# Minibinder variants against a DUF4019 domain-containing protein

The target is a DUF4019 domain-containing protein from Sphingomonadaceae.

Target sequence: MKRALAALALIGLSSCSLGESVPAAEKAVVKFHTMLDRGQFQQIYDQSGGIMKSTASGPQLVALLSAVHRKLGATKQAVRQGWNEQYNGDGHTLTLGYDTLYERGKAAETFVFQVSEQHVSLAGYHINSDALVLN

Starting binder sequence: MLEKYFDYKFKYDKQKDEKYLKKAEKYQKKLEKRMAKFAKKNPELKENVDEIKAQLFYNTAFPPEHGIEDFKNSIRRGLKKIGLDLESED

Backbone model:
């Protein structure tokens, strides 16, 4: 057999994630916006992965997310504009770009996920929105 | 001061050289001091100052591959709106 995946995906010790994790990451973004709209900022941080936690403190992320919720209001629409997958010595990451419409303004949001064999975990979040600084 | 903070912070995020982190921290302290003084004199704008602070000290740790200049300019528009000068040196 030249390829285990071609033969029936018999290898339970590894997975191919060339875009395979995009649906899981999209569901995680939906969950992120749901929790954001419910004011569950600390829970977003608590459920994030080690890269997020080593890069930003809970108070830092909570302060940003509370500002987003207060200034922009609830999520109205989130449209994925693209994704990029990266493998390196630190692991496997997947970046999703979103155009997001909130009640009081639009935002460009970037989500970074660390991909492991069974799931994605939030590794980074960036938001650029004039409404966030002008409202 | 603000452009120096951005410059060193993004150099650190790209290169991971701790000399840039230390320089960014120097400017971060100067920015924090100026923002605190401004908020004390302008308590009705404290919320705006806190929102800008959250973006300066959280978002810059997660720079997107594209749109960094748009992000920096968005921050500057917010600063101009409230009259907070973070550009001048002390």

All structures and outcomes here are computed predictions, and none has been tested experimentally.

## Design 1: A54W/N59W

As a result of A54W/N59W, much of the predicted affinity toward the target is lost. In the starting binder, helix 3 residue A54 rests against target A63, while loop residue N59 hydrogen-bonds with target H126 and the I127 backbone. The variant cannot be placed reliably, perhaps because there is too little room for two tryptophans. The starting binder remains the incumbent.

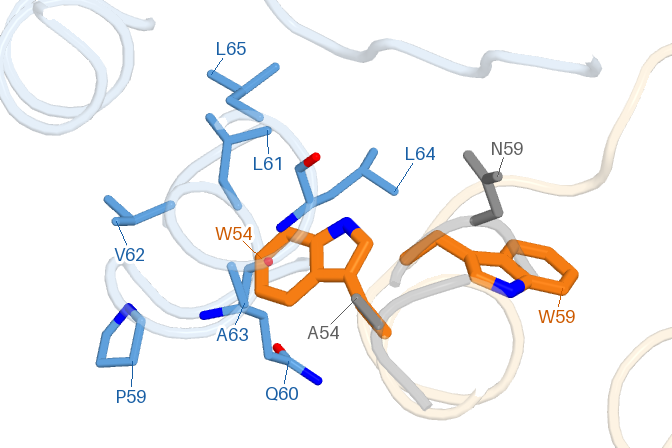
A54W/N59W laid onto the starting pose, with old side chains in gray, new ones in orange and target residues, including Q60, A63 and L64, in blue. Here and below, any dashes link polar atoms that lie close in one sampled model; the text counts only contacts that most of the models share.

## Design 2: E51D

The E51D variant is set against the incumbent, and its predicted binding is superior. On binder helix 3, aspartate keeps the glutamate's salt bridges to target R70 and K71 and its packing against target A67 and K71. The shorter acid still complements this basic patch, but the unchanged contacts do not explain the gain. E51D is carried forward.

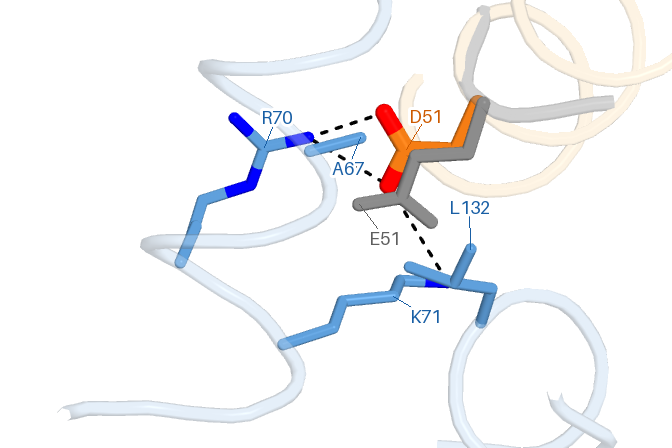
E51D beside target A67, R70 and K71.

## Design 3: E47D/S74E

The modelled interface for E47D/S74E is likely better than the incumbent's. Binder residue 47 gives up its salt bridge to target R70. On helix 4, the serine's hydrogen bond to target D130 gives way to a glutamate lying along target N128, S129 and D130 and bonding to the S129 backbone. That wider reach may offset the like charge of D130, though neither change is tested alone. Both enter the incumbent.

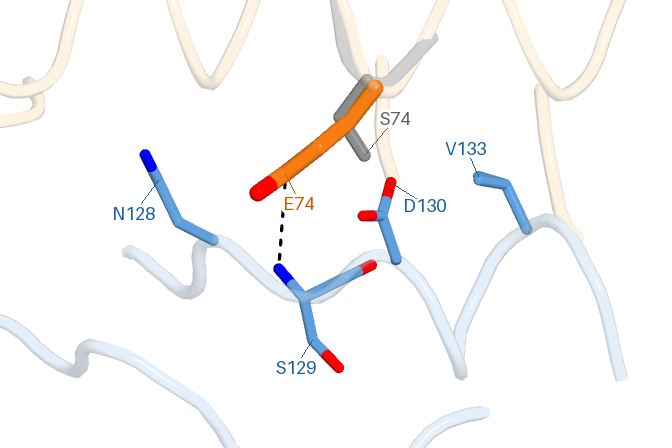
S74E beside target N128, S129 and D130.

## Design 4: A54P/N59Y

A54P/N59Y is predicted to render the binder far less potent at binding the target. Binder P54 touches target A63 as well as L64, and Y59 keeps the asparagine's contacts while adding target L64. Elsewhere, binder Q55 loses target V133, and binder G67 and F71 lose target N128. Proline may strain helix 3, or tyrosine may displace the loop. Neither is kept.

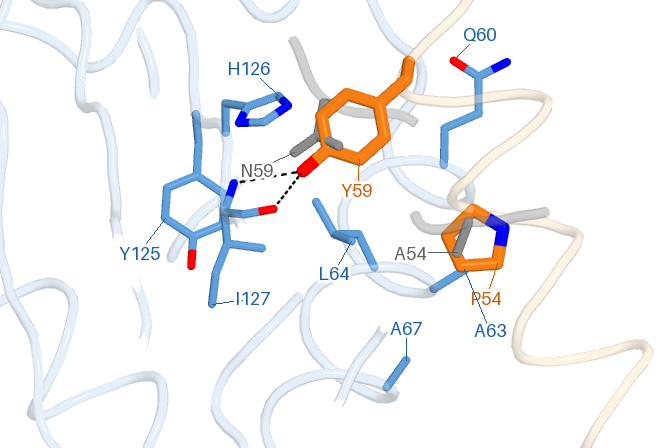
A54P/N59Y with target A63, L64, H126 and I127.

## Design 5: G78W

With G78W, computed affinity toward the target falls sharply. G78, on binder helix 4, only grazes target V133 and L134. Tryptophan packs against target L132 and V133, but the backbone hydrogen bond from binder G67 to target N128 disappears. Although these target residues are hydrophobic, a large ring may wedge the surfaces apart. Glycine stays.

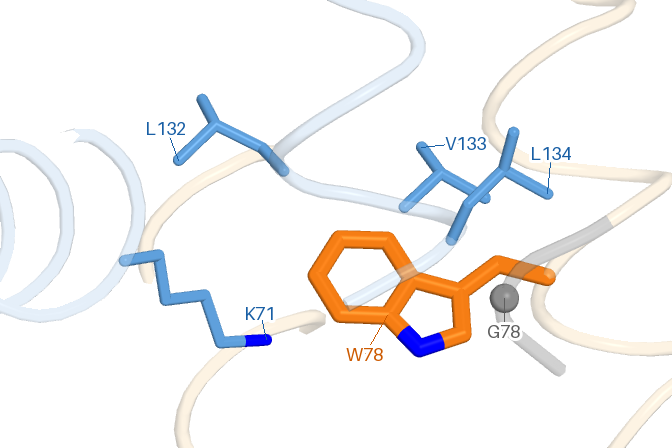
G78W near target L132, V133 and L134.

## Design 6: G78F

Set against the incumbent, G78F shows far inferior predicted binding. The glycine's light contact with target V133 and L134 gives way to a complex with no dependable arrangement. Both aromatic replacements fare badly, which suggests that helix 4 passes too close to the target here to carry a ring.

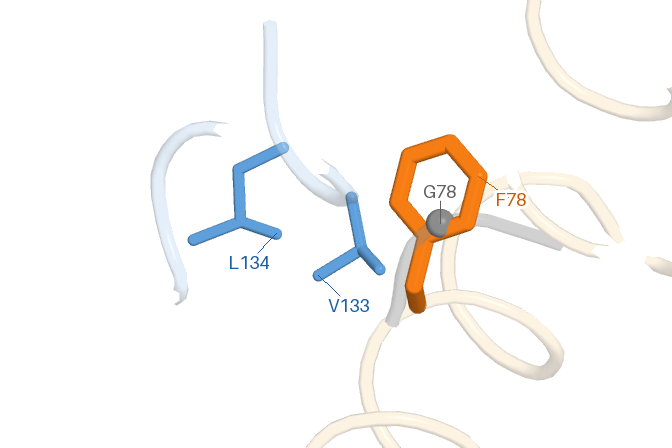
G78F with target V133 and L134.

## Design 7: F71L/E74N

The computed interface for F71L/E74N is likely far worse than the incumbent's. On binder helix 4, F71 lies against target H126 and N128, whereas leucine finds no lasting contact. Binder N74 hydrogen-bonds to target N128 and touches V133, but lacks the glutamate's bond to target S129, and the binder shifts on the target. Losing the ring is a plausible cause, although the two changes are not separated.

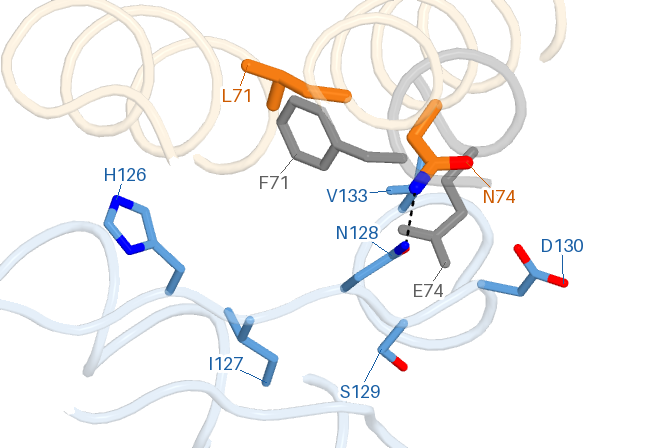
F71L/E74N near target H126, N128, S129 and V133.

## Design 8: N59Y

N59Y on its own leaves the binder far less potent in predicted binding. The incumbent's asparagine fits against target H126 and bonds to the I127 backbone, while the variant yields no trustworthy pose. Tyrosine is therefore damaging even without A54P. Every variant with an aromatic residue here ranks poorly, suggesting that this target strand needs a compact polar partner.

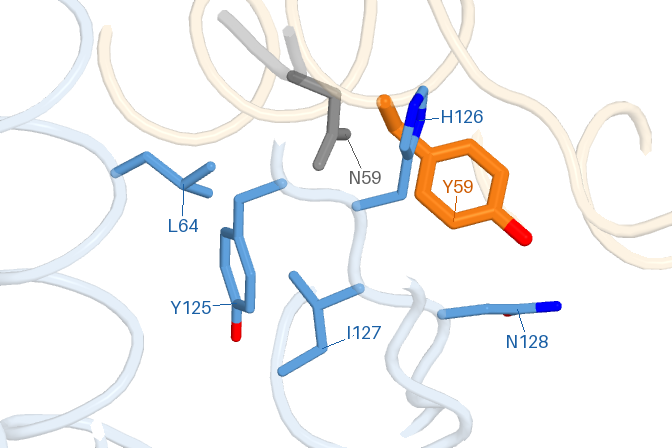
N59Y beside target Y125, H126 and I127.

## Design 9: Y58R

As a result of Y58R, modelled affinity drops steeply. In the binder loop, Y58 lies across Q60 and A63 of a target helix. Arginine keeps only the Q60 contact, and binder T60 also loses target T55. A flexible, charged chain is probably a poor substitute for a flat ring on this uncharged patch.

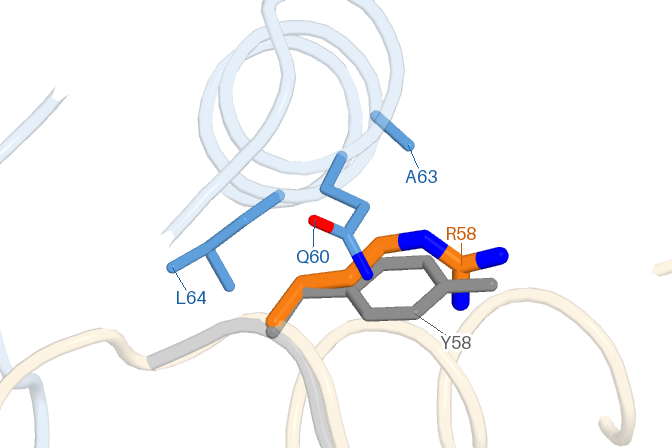
Y58R with target Q60, A63 and L64.

## Design 10: Y58L/F71D

The Y58L/F71D variant is compared with the incumbent, and its computed binding is far inferior. Binder residue 58 exchanges target Q60 and A63 for L61 and L64. Binder D71 hydrogen-bonds to target H126 and N128, where phenylalanine offers packing, and binder G67 loses its bond to N128. The new polar contacts may not repay the cost of stripping water from a carboxylate and removing two rings.

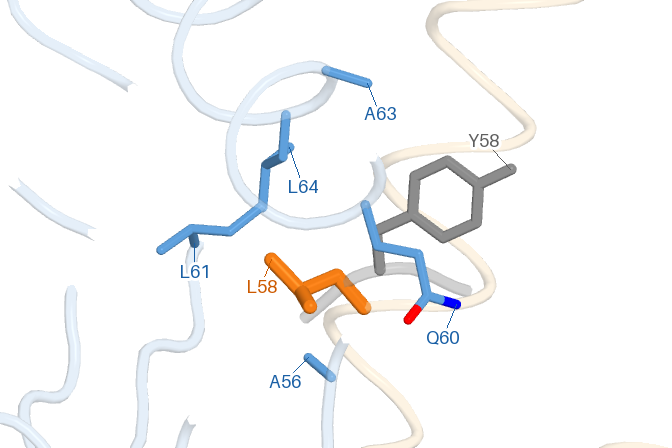
Y58L among target Q60, L61, A63 and L64.

## Design 11: Y58Q/T60K

For Y58Q/T60K, the predicted interface is likely much poorer than the incumbent's. Binder T60 nestles against target M52 and T55 and hydrogen-bonds to the Y125 backbone, whereas lysine merely brushes T55. Binder Q58 touches target L64 instead of Q60 and A63. Binder N59 and A61 also lose their bonds to the target strand, so the loop appears to peel away.

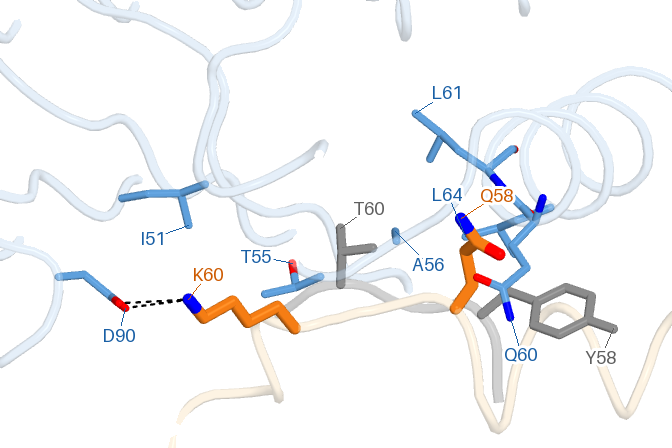
Y58Q/T60K near target T55, Q60 and L64.

## Design 12: A61V/D70T

A61V/D70T is expected to render the binder much less potent at binding the target. Binder A61 sits against target G124 and Y125, pairing backbone to backbone with Y125. Valine loses this pairing and only skims target I51, T55, V112 and A123. On helix 4, T70 makes fuller contact with target N128 than aspartate does. The branched valine seems the likelier problem, though it is not tested alone.

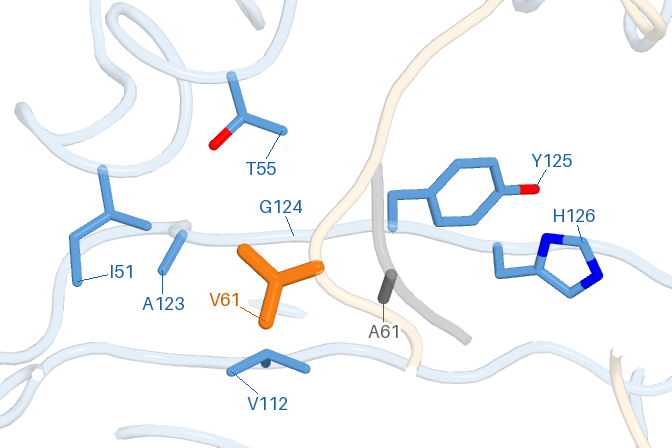
A61V beside target A123, G124 and Y125.

## Design 13: D51N/T60S

With D51N/T60S, predicted affinity toward the target declines. Neutral binder N51 replaces the salt bridges to target R70 and K71 with a hydrogen bond to R70, while still touching K71. Binder S60 preserves the bonds to target Y125 and the contact with M52 but, lacking threonine's methyl group, misses target T55. Either loss could contribute.

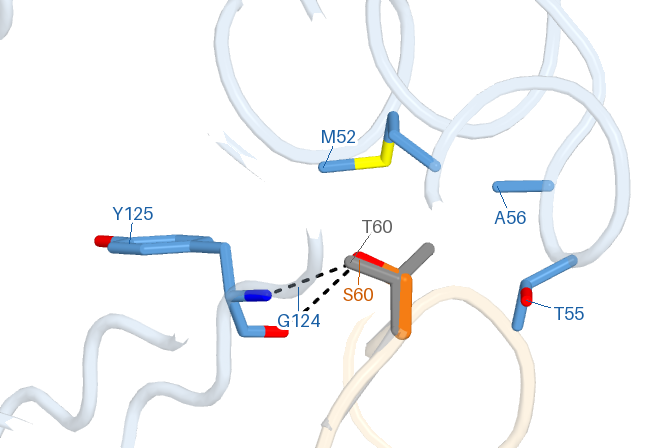
T60S with target M52, T55 and Y125.

## Design 14: Q55L/E74S

Q55L/E74S is set against the incumbent, and their modelled binding is about the same. On binder helix 3, L55 gives up the glutamine's bond to the target I127 backbone and its contact with V133, settling against target L64 and L132. Binder S74 trades the glutamate's broader contacts for a hydrogen bond to target D130. The changes may be individually neutral or may cancel. The incumbent stands.

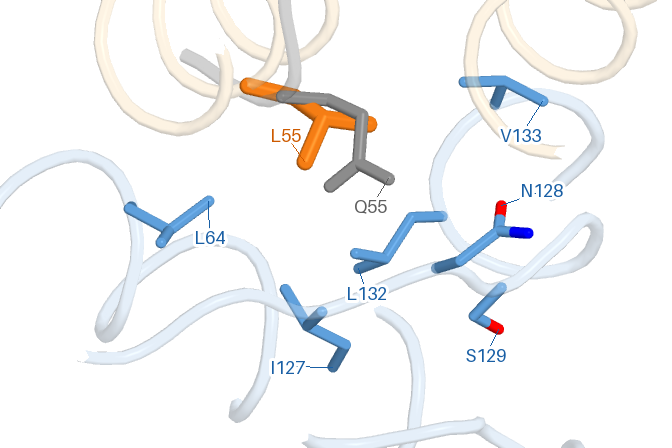
Q55L among target L64, I127, L132 and V133.

## Design 15: D51N/F71Y

The modelled interface for D51N/F71Y is likely worse than the incumbent's. Binder Y71 keeps the ring contacts with target H126 and N128, while N51 again forfeits the salt bridges to target R70 and K71. Binder D47 takes up those bridges without rescuing the design. Both variants containing D51N fall behind, which points to a need for negative charge at 51, although each carries a second change.

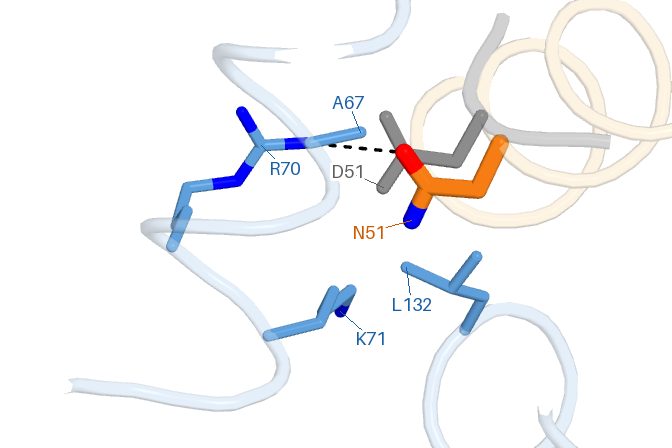
D51N beside target R70 and K71.

## Design 16: A54I/K81V

A54I/K81V renders the binder neither clearly more nor less potent in predicted binding. Binder I54 extends the alanine's contact with target L64 to A67. On helix 4, V81 scarcely reaches target L134, losing the lysine's packing and its hydrogen bond to that backbone. Added hydrophobic contact may balance this loss. Neither change is kept.

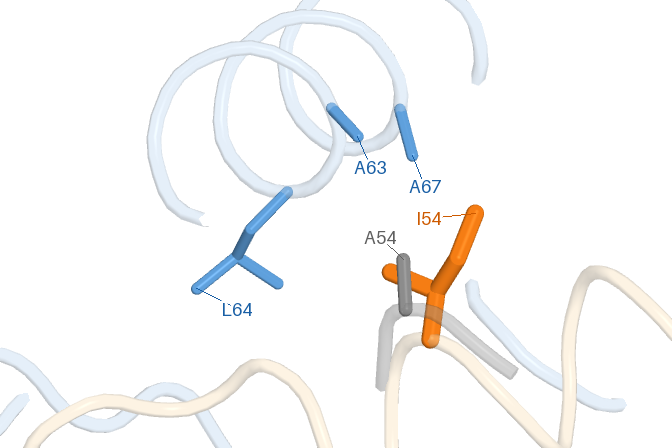
A54I with target A63, L64 and A67.

## Design 17: F62P/E74S

As a result of F62P/E74S, predicted affinity toward the target is gained. In the incumbent, F62 makes only glancing contact with target T110 and H126, and proline likewise just brushes H126. Binder S74 hydrogen-bonds to target N128 and D130, removing an acid from beside D130. Binder Q55 moves its hydrogen bond from the backbone of target I127 to that of S129. Proline may stiffen the loop and serine may relieve repulsion, but their shares are unresolved. Both changes are kept.

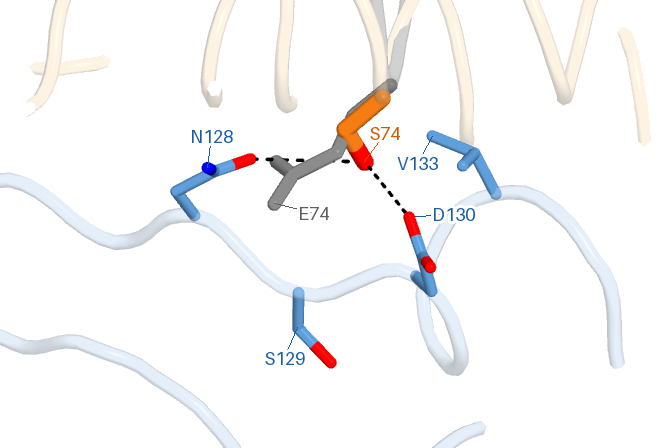
E74S near target N128, S129 and D130.

## The E47D/E51D/F62P binder

Design 17 is the best overall, with predicted binding far better than the starting binder's and a confidently modelled interface. Position 74 is back to its original serine.

Final binder sequence: MLEKYFDYKFKYDKQKDEKYLKKAEKYQKKLEKRMAKFAKKNPELKDNVDDIKAQLFYNTAPPPEHGIEDFKNSIRRGLKKIGLDLESED

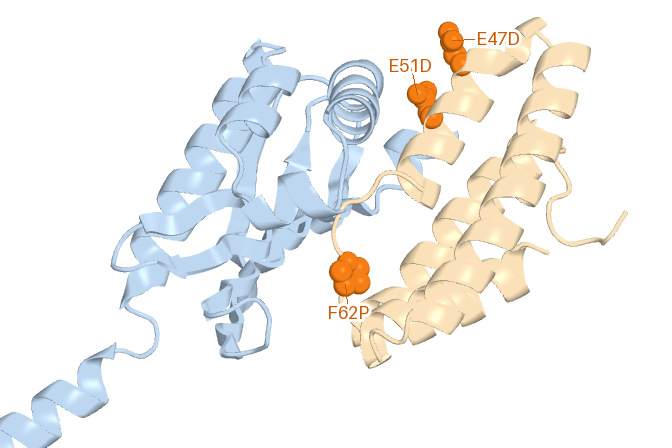
The whole complex, with the target in pale blue, the binder in pale orange and the E47D/E51D/F62P side chains as orange spheres.

## What this target wants from a binder

The predictions favor a binder loop lying closely along the target strand from G124 to N128. Compact N59, T60 and A61 supply hydrogen bonds to its backbone, while the ring of binder Y58 covers target Q60 and A63. Proline suits binder position 62, at least alongside S74.

On binder helix 3, they favor an acid at 51, preferably aspartate, facing target R70 and K71. Positions 54 and 55 appear more tolerant, accepting isoleucine and leucine respectively in paired changes. On helix 4, the preferred arrangement has phenylalanine at 71 against target H126 and N128, a small hydrogen-bonding residue at 74, and R77 in a salt bridge with target D130.

The predictions argue against aromatic bulk at binder positions 59 and 78 and against arginine at 58. Paired changes also caution against neutralizing D51, placing proline at 54, enlarging T60 or A61, and removing the ring at 58 or 71. Extra local contact seems to count for little when it disturbs the binder's fit along the target strand.